# Redesigning an antibody Fv against a PTS system IIB component

The target is the PTS system IIB component (L-Asc family) from Dielma fastidiosa: MLKVMVACGNGMGSSMLIKMKVEAIFKKHQVEAQIDHTSVGDAISSAANYDIILCPLSFEGSFNQGGKTQVIGLQNVLSEAEITEKLKNASIL

The starting Fv, its heavy (HC) and light (LC) chains each numbered sequentially: VH: QVQLQQSGAELVRPGTSVKVSCKASGYISKDDSIEWIKQRPGQGLEWIGVIFPYYDDPNYNEKFRVKATLTADKSSSTAYMQLSSLTSDDSAVYFCARLDRGYWGQGTLVTVSA VL: DIVMTQAAPSVPVTPGESVSISCRSSKSLRIVSGGFNLFWFLQRPGQSPQVLIYRGTVRFSGVPDRFSGSGSGTAFTLRISRVEAEDVGVYYCMQNQNLPITFGSGTRLEIK

Predicted structure:
């Protein structure tokens, strides 16, 4: 089961909507995942617990990318099309 | 530091509409959101919905889908909630909030009275 | 919708003593990194709610360390040690696991 973090803004209203979109995408592609959400700051400190981080593109470089955790920056965090495309390009879907 | 300033109390008649404003001090980025919460006397808190002001993209609690309309003007950093077809059940204090930052506006009392 | 239950409408406490306020969720709020998608708020008389605890256990900035949160997936506790007069108000739990966001019914802290 994949462990996914959605990091956006200050964690609650914005990241919850993005999490909901990501859950729908994984369900459509029959990929089992646990998807959490939080602020970018909290996500940086907890990143090592996750297989995948989805965040705004402007924050992609703030994450340590040396471990197993794959960081995917999004230009439009609300775009289902962009999220799906980038997950496919990363061989997650 | 971000603060939320809401418009003043409203006394309105049944069947009319009211529009409550919520001005955020500071910059509204594309990943910021503003949420609206209802509190009736003796009742708990009910989440009405959320809007991303940059995208003008609201999401509603199903209970409020037809009652409330959320809009925003990112140039003035202001969110709006319009309540339509008012009844006495709509009499409440309405808060705007940045729940992701733990900030709440001061609340706007709406009283629907014949 | 996730139902949040605060069974006690009020809890009395003697100033200087400790009190616990309970909240339950209809679904697990546990997250991978530890903690929970759960907030605690205090609404003092005549004021807007203010956040005390986020992620079930983490104190918000400026909140005294006599406030602490704990949980076990669907059962959550806010503990207040050395209760002071300024702690009077209604305490709400709130989940942010799923939309719509939902709140408990509130627990009033009463000082005797």
């Amino acid at each position: 089961m994949l462990k996914v973090m959605v990091a956006c803004g200050n964690g609650m209203g914005s990241s919850m909507l993005i999490k909901m979109k990501v859950e729908a995408i994984f369900k459509k592609h029959q990929v089992e995942a646990q998807i959490d959400h939080t602020s970018v700051g909290d996500a940086i400190s907890s990143a090592a617990n996750y297989d995948i981080i989805l965040c705004p593109l402007s924050f992609e470089g703030s994450f340590n990318q040396g471990g197993k955790t794959q960081v995917i920056g999004l230009q439009n965090v609300l775009s289902e099309a962009e999220i799906t495309e980038k997950l496919k390009n990363a061989s997650i879907l | 530091q971000v603060q939320l300033q809401q418009s003043g109390a409203e006394l309105v008649r049944p069947g009319t509409s009211v529009k409550v404003s919520c001005k955020a001090s500071g910059y509204i980025s594309k990943d910021d959101s503003i949420e609206w919460i209802k509190q009736r006397p003796g009742q708990g808190l009910e989440w009405i919905g959320v809007i991303f002001p940059y995208y003008d993209d609201p999401n509603y609690n199903e209970k409020f889908r037809v009652k409330a309309t959320l809009t925003a003007d990112k140039s003035s950093s202001t969110a709006y909630m319009q309540l339509s077809s008012l009844t006495s059940d709509d009499s409440a204090v309405y808060f705007c909030a940045r729940l992701d930052r733990g900030y709440w506006g001061q609340g706007t009392l709406v009283t629907v009275s014949a | 919708d996730i139902v949040m239950t605060q069974a006690a409408p009020s809890v009395p406490v003697t100033p200087g003593e400790s009190v616990s306020i309970s909240c339950r969720s209809s679904k697990s709020l546990r997250i991978v990194s530890g903690g929970f998608n759960l907030f605690w708020f205090l609404q003092r008389p005549g004021q807007s709610p203010q956040v005390l605890i986020y992620r079930g256990t983490v104190r918000f900035s400026g909140v005294p360390d006599r406030f602490s949160g704990s949980g076990s997936g669907t059962a959550f506790t806010l503990r207040i040690s050395r209760v002071e007069a300024e702690d009077v108000g209604v305490y709400y739990c709130m989940q942010n696991q799923n939309l719509p966001i939902t709140f408990g019914s509130g627990t009033r802290l009463e000082i005797k």

Every structure and binding effect described here is computed, not measured.

## The center and rim of the interface

Q: Round 1 combines HC Asn59Arg, LC Phe39Trp and LC Tyr54Phe. Asn59 lies against target Leu17, Phe39 against target Met12, and Tyr54 has no lasting contact. What happens?

A: Predicted binding is unchanged. Arg59 and Trp39 keep those partners, though Arg59 brings a positive charge near target Lys21. The swaps are not kept.

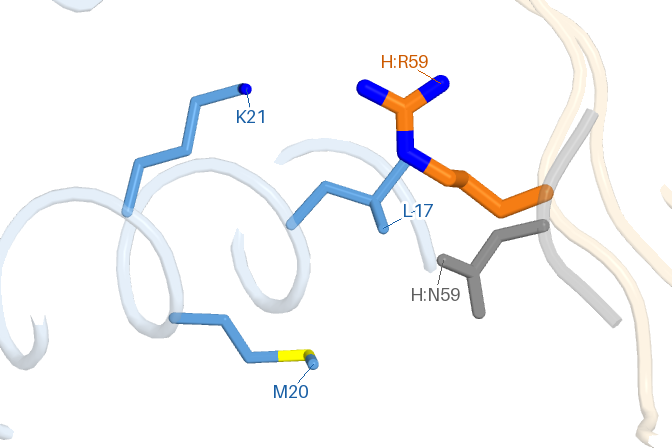
HC Asn59Arg near target Leu17, Met20 and Lys21, with the old side chain gray, the new one orange and target residues blue. The close-ups each come from a single predicted structure, whose polar contacts are dashed; the text counts only contacts that most of the models share.

Q: LC Arg55, in CDR-L2, forms a salt bridge with target Asp42. How does Arg55Tyr fare in round 2?

A: It ranks far worse, and no reliable complex emerges. Tyrosine has no positive charge to offer the aspartate, so the lost bridge is the likely cause.

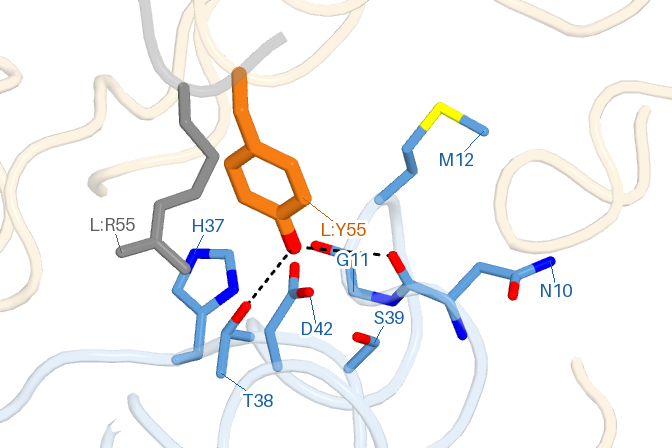
LC Arg55Tyr near target Met12, His37 and Asp42.

Q: Round 3 tries HC Lys30Asn, LC Ser33Lys and LC Phe39Leu. Lys30 hydrogen-bonds to target Gln75's backbone, Ser33's backbone bonds to target Tyr50, and Phe39 meets target Met12. What follows?

A: Predicted binding is reduced. Asn30 only grazes Gln75, Lys33 leaves Tyr50 for target Ser46, and Leu39 stays with Met12. The lost hydrogen bonds may matter, although both also vanish harmlessly in round 1.

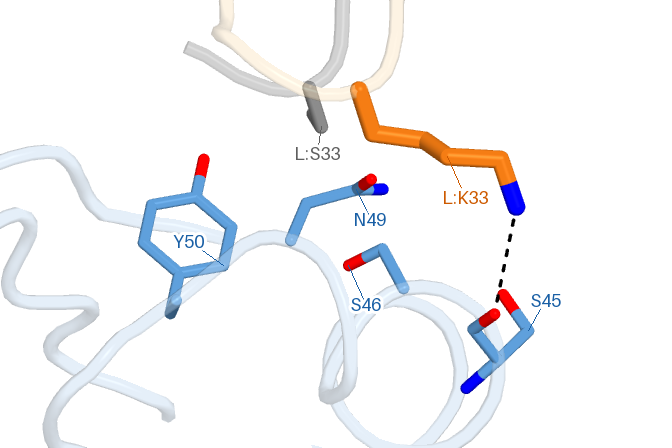
LC Ser33Lys near target Ser46, Asn49 and Tyr50.

Q: HC Phe52 touches target Ser14, Leu17 and Leu78, HC Asp100 covers the target's Asn10–Met12 loop, and LC Asn37 brushes target His37. What do Phe52Tyr, Asp100Asn and Asn37Leu do in round 4?

A: The design ranks about level. Tyr52 hydrogen-bonds to target Ser15, Asn100 bonds to the backbone at target Met12 and Gly13, and Leu37 settles against His37. Losses elsewhere may offset these gains.

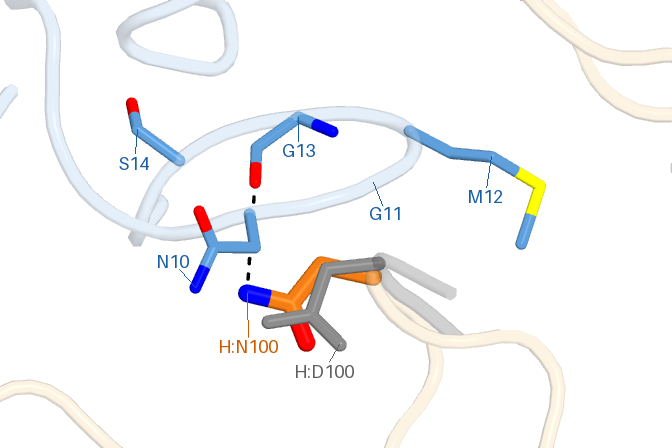
HC Asp100Asn beside target Asn10 through Ser14.

## The light-chain loops and their surroundings

Q: LC Ile101, in CDR-L3, rests on target Met16. Does Ile101Thr matter in round 5?

A: Predicted binding holds steady. The smaller, more polar threonine hardly reaches Met16, suggesting that this contact contributes little.

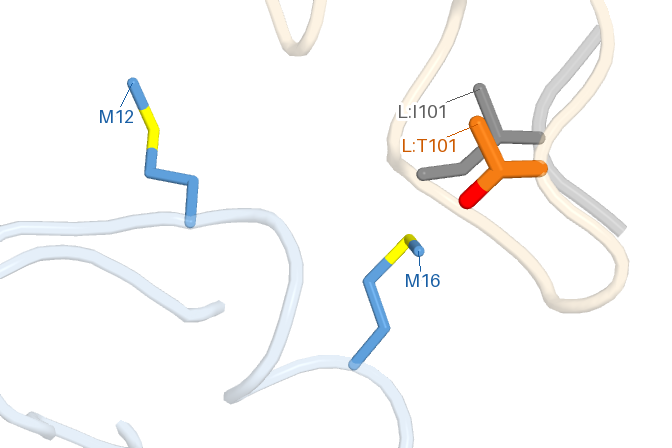
LC Ile101Thr near target Met12 and Met16.

Q: Round 6 pairs LC Asn37His with LC Leu99Gln. Asn37 skims target His37, while Leu99 sits on target Met16 and Leu17. Does the ranking move?

A: Not appreciably. The new histidine hydrogen-bonds to target Asp36, and Gln99 turns to target Met20. A polar gain may balance lost hydrophobic contact.

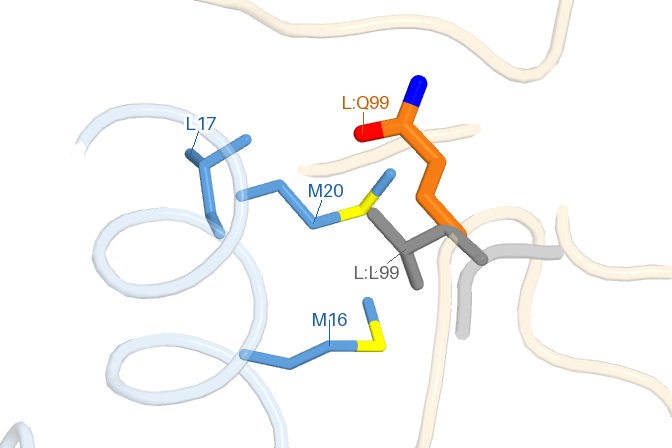
LC Leu99Gln near target Met16, Leu17 and Met20.

Q: Round 7 makes HC Tyr55His, LC Ser33Arg and LC Phe39Leu, at residues touching target Leu78, Tyr50 and Met12 respectively. What results?

A: It ranks worse, and the pose shifts. His55 and Leu39 retain their partners, but Arg33 loses Tyr50. As in round 3, a long, positive side chain may fit poorly at LC 33, though both rounds also include Phe39Leu.

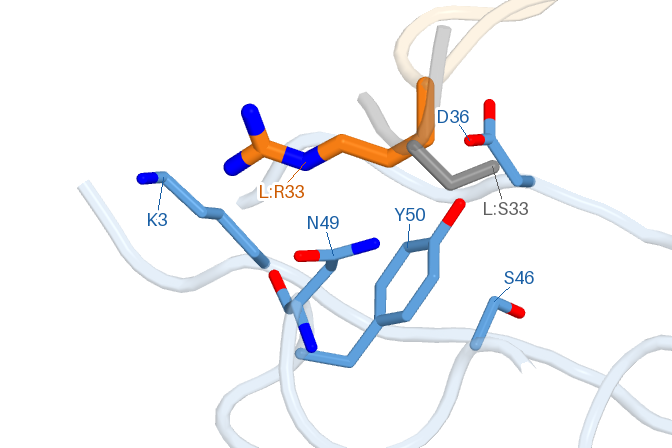
LC Ser33Arg near target Asp36, Asn49 and Tyr50.

Q: HC Ser33 lightly contacts target Gly13 and Ser14. LC Asn96 touches target Met12 and Met16, and its backbone bonds to target His37. How do HC Ser33Trp and LC Asn96Ser fare in round 8?

A: Predicted binding is sharply reduced, with no trustworthy pose. Tryptophan may be too bulky there, or serine too short to cover the methionines; the two cannot be separated.

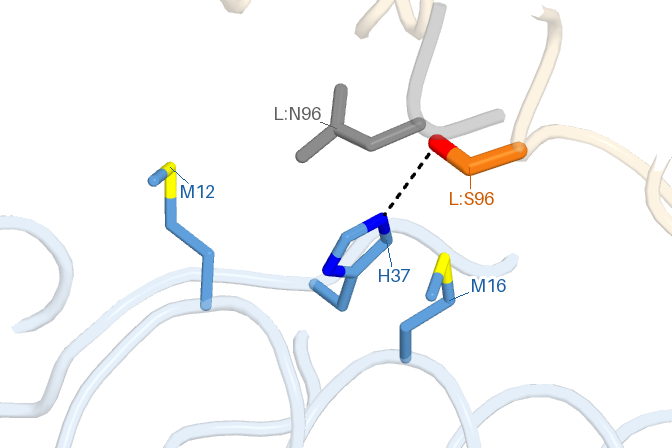
LC Asn96Ser near target Met12, Met16 and His37.

Q: Round 9 joins LC Arg55Tyr, at the bridge to target Asp42, with LC Asn98Gly, where asparagine grazes target Met16 and Lys19. What happens?

A: The design ranks far worse, again without a dependable complex. Arg55Tyr does this alone, so little can be learned about Gly98.

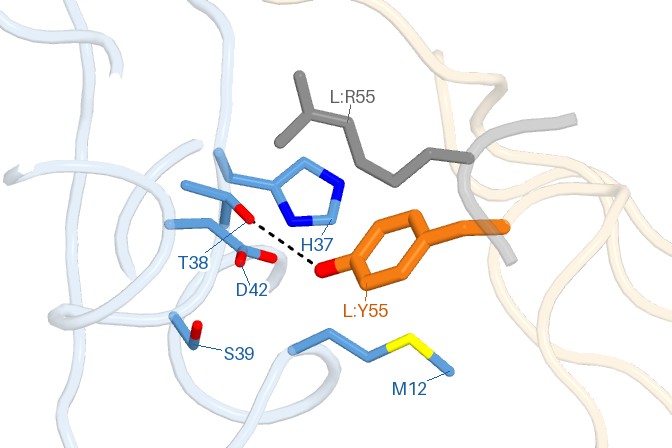
LC Arg55Tyr with target Thr38, Ser39 and Asp42.

Q: In round 10, what does LC Leu99Ile do where leucine meets target Met16 and Leu17?

A: Predicted binding is unchanged. Isoleucine keeps both contacts and adds target Met20, so this hydrophobic helix face seems to accept either shape.

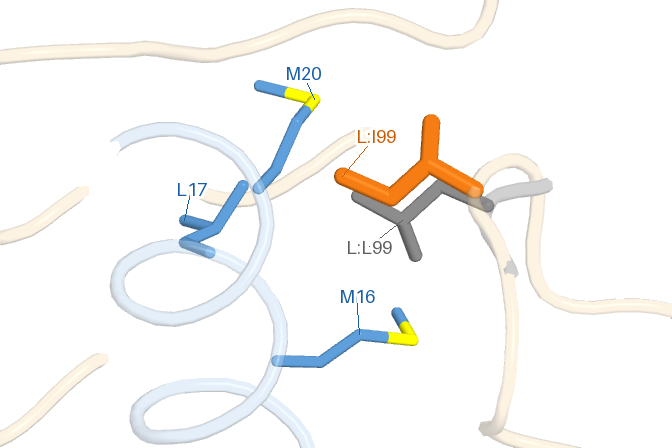
LC Leu99Ile against target Met16, Leu17 and Met20.

## Around the target's Ser14–Lys21 helix

Q: HC Tyr55, in CDR-H2, leans on target Leu78. How does Tyr55Phe compare in round 11?

A: It ranks about the same. The ring still meets Leu78, so the hydroxyl appears dispensable.

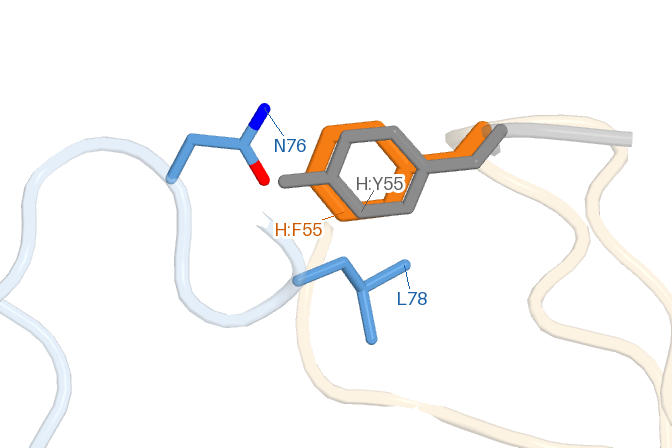
HC Tyr55Phe near target Asn76 and Leu78.

Q: Round 12 tests HC Ser33Ile, where serine skims target Gly13 and Ser14, with LC Phe39Ser, where the ring touches target Met12. What is the effect?

A: Predicted binding stays level. Ile33 fits against Gly13, Ser14 and target Leu17, while Ser39 nearly loses Met12. The swaps may cancel, or neither may matter much. The starting Fv remains the best design so far.

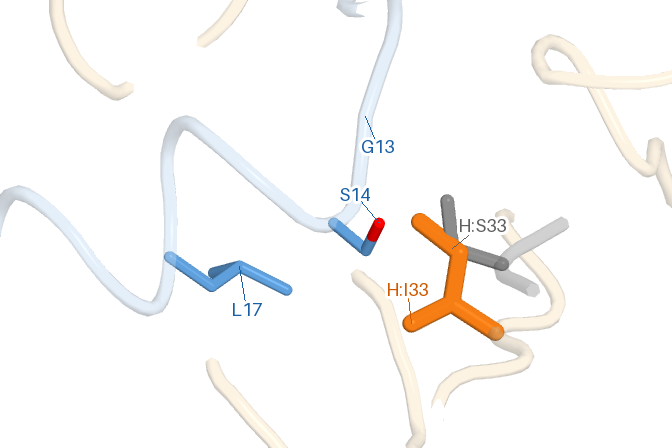
HC Ser33Ile near target Gly13, Ser14 and Leu17.

Q: HC Asp57 just reaches target Leu78, and LC Leu99 lies on target Met16 and Leu17. What do Asp57Glu and Leu99Phe bring in round 13?

A: Predicted binding is improved, and both swaps are carried forward. Glu57 contacts Leu17 and forms a salt bridge with target Lys21, plausibly thanks to its extra carbon. Phe99 covers the same residues as leucine did. Neither swap is tested alone, so the credit is shared.

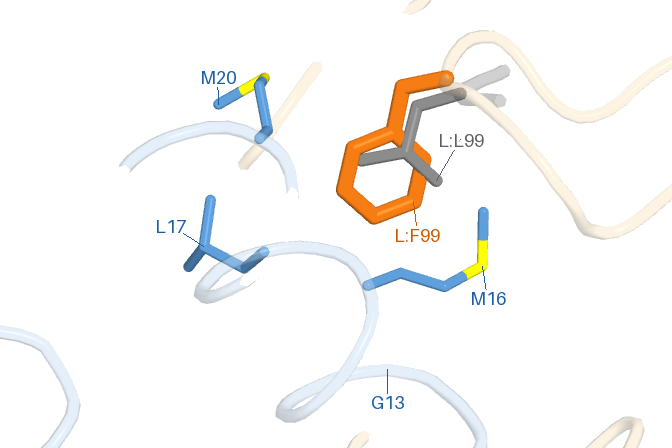
LC Leu99Phe against target Met16, Leu17 and Met20.

Q: HC Phe52 now touches target Gly13, Ser14 and Leu17, and HC Arg101 brushes target Asn10. How do Phe52Tyr and Arg101Tyr do in round 14?

A: They rank level with the best design so far. Tyr52 hydrogen-bonds to the helix backbone, and Tyr101 rests against Asn10. New hydrogen bonds may simply repay the cost of displacing water.

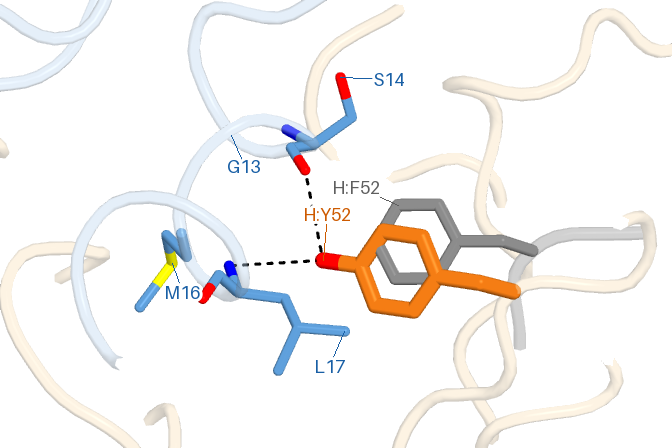
HC Phe52Tyr near target Gly13, Ser14 and Leu17.

Q: HC Asp32, in CDR-H1, makes glancing contact with target Asn10. What does Asp32Gly change in round 15?

A: Predicted binding is unchanged. Glycine has no lasting contact, suggesting the aspartate adds little in this design.

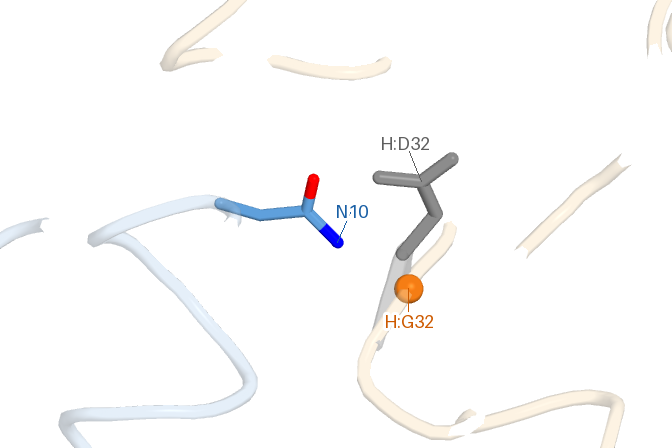
HC Asp32Gly near target Asn10.

## The target's sheet edge and helix face

Q: Round 16 combines LC Val32His, Met94Leu and Phe99Trp. Val32 touches target Lys3, Gln34, Asn49 and Tyr50, with a backbone bond to target Asp36. Met94 grazes target Met12, and Phe99 covers target Met16 and Leu17. Where does it rank?

A: About level. His32 adds a side-chain bond to Asp36 but gives up Lys3, Asn49 and Tyr50, possibly an even trade. Leu94 stays marginal, and Trp99 extends to target Met20.

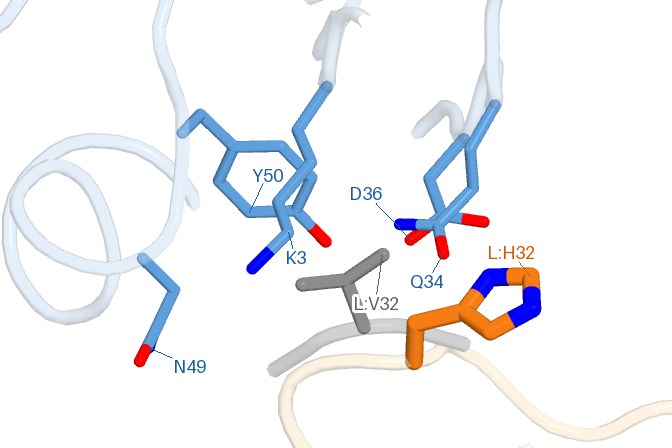
LC Val32His near target Gln34, Asp36 and Tyr50.

Q: Round 17 makes HC Phe52Val, replacing the ring beside target Gly13, Ser14 and Leu17. What happens?

A: The design ranks better and becomes the best design so far. Val52 touches Ser14 and target Leu78. The contacts alone do not explain the gain, but a compact side chain may fit this spot more easily than either phenylalanine or tyrosine.

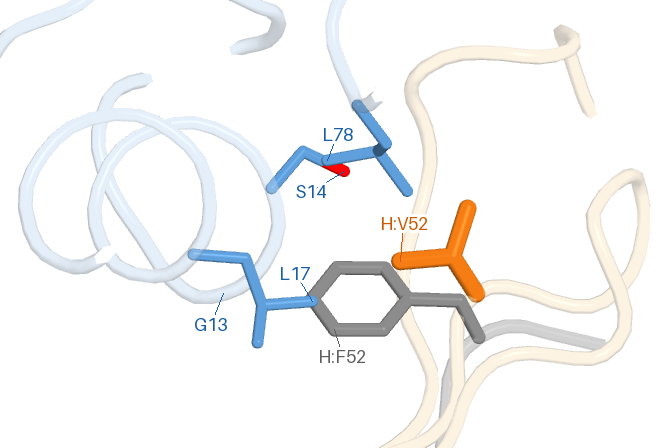
HC Phe52Val near target Ser14, Leu17 and Leu78.

Q: Round 18 tries HC Pro58Thr, LC Ile31Gln and LC Val32Ile. Pro58 has no stable contact, Ile31 lies on target Asp36, and Val32 meets target Gln34, Asp36 and Tyr50. How do they fare?

A: Predicted binding is improved, and all three are kept. Gln31 adds a hydrogen bond to target His37's backbone, Ile32 reaches target Lys3 while retaining its backbone bond to Asp36, and Thr58 brushes target Leu17. An amide plausibly suits this polar strand, though no swap is isolated.

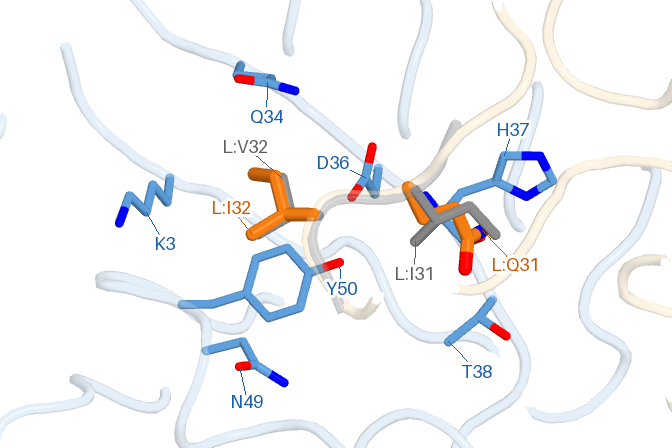
LC Val32Ile and Ile31Gln near target Lys3, Asp36, His37 and Tyr50.

## What this target wants from a binder

The best design overall ranks far better than the start and has a confidently predicted interface. It carries HC Phe52Val, Asp57Glu and Pro58Thr, plus LC Ile31Gln, Val32Ile and Leu99Phe.

Its sequence: VH: QVQLQQSGAELVRPGTSVKVSCKASGYISKDDSIEWIKQRPGQGLEWIGVIVPYYDETNYNEKFRVKATLTADKSSSTAYMQLSSLTSDDSAVYFCARLDRGYWGQGTLVTVSA VL: DIVMTQAAPSVPVTPGESVSISCRSSKSLRQISGGFNLFWFLQRPGQSPQVLIYRGTVRFSGVPDRFSGSGSGTAFTLRISRVEAEDVGVYYCMQNQNFPITFGSGTRLEIK

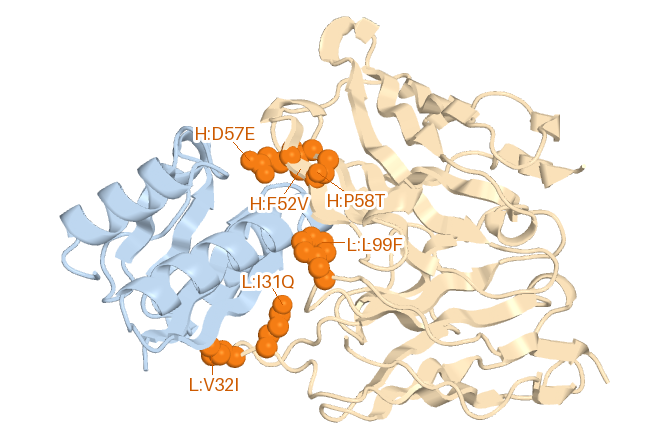
The final complex, with the target pale blue, the binder pale orange and side chains that differ from the start as orange spheres.

The predictions favor complementary charges, most clearly arginine at LC 55 facing target Asp42. Glutamate at HC 57, facing target Lys21, is favored together with phenylalanine at LC 99 over target Met16 and Leu17. At HC 52, compact valine is preferred to an aromatic ring.

Along the target's strand at Asp36 and His37, the predictions favor glutamine at LC 31 and isoleucine at LC 32, tested together with threonine at HC 58. Target Met12 stays enclosed by HC Leu99 and Asp100 and LC Phe39, Met94 and Asn96.

They argue against replacing LC Arg55 with tyrosine, and against combining HC Ser33Trp with LC Asn96Ser. Lysine or arginine at LC 33 is also suspect, at least alongside LC Phe39Leu. Extra hydrogen bonds or hydrophobic contacts often leave predicted binding unchanged, so fit appears to matter more than simply touching more of the target.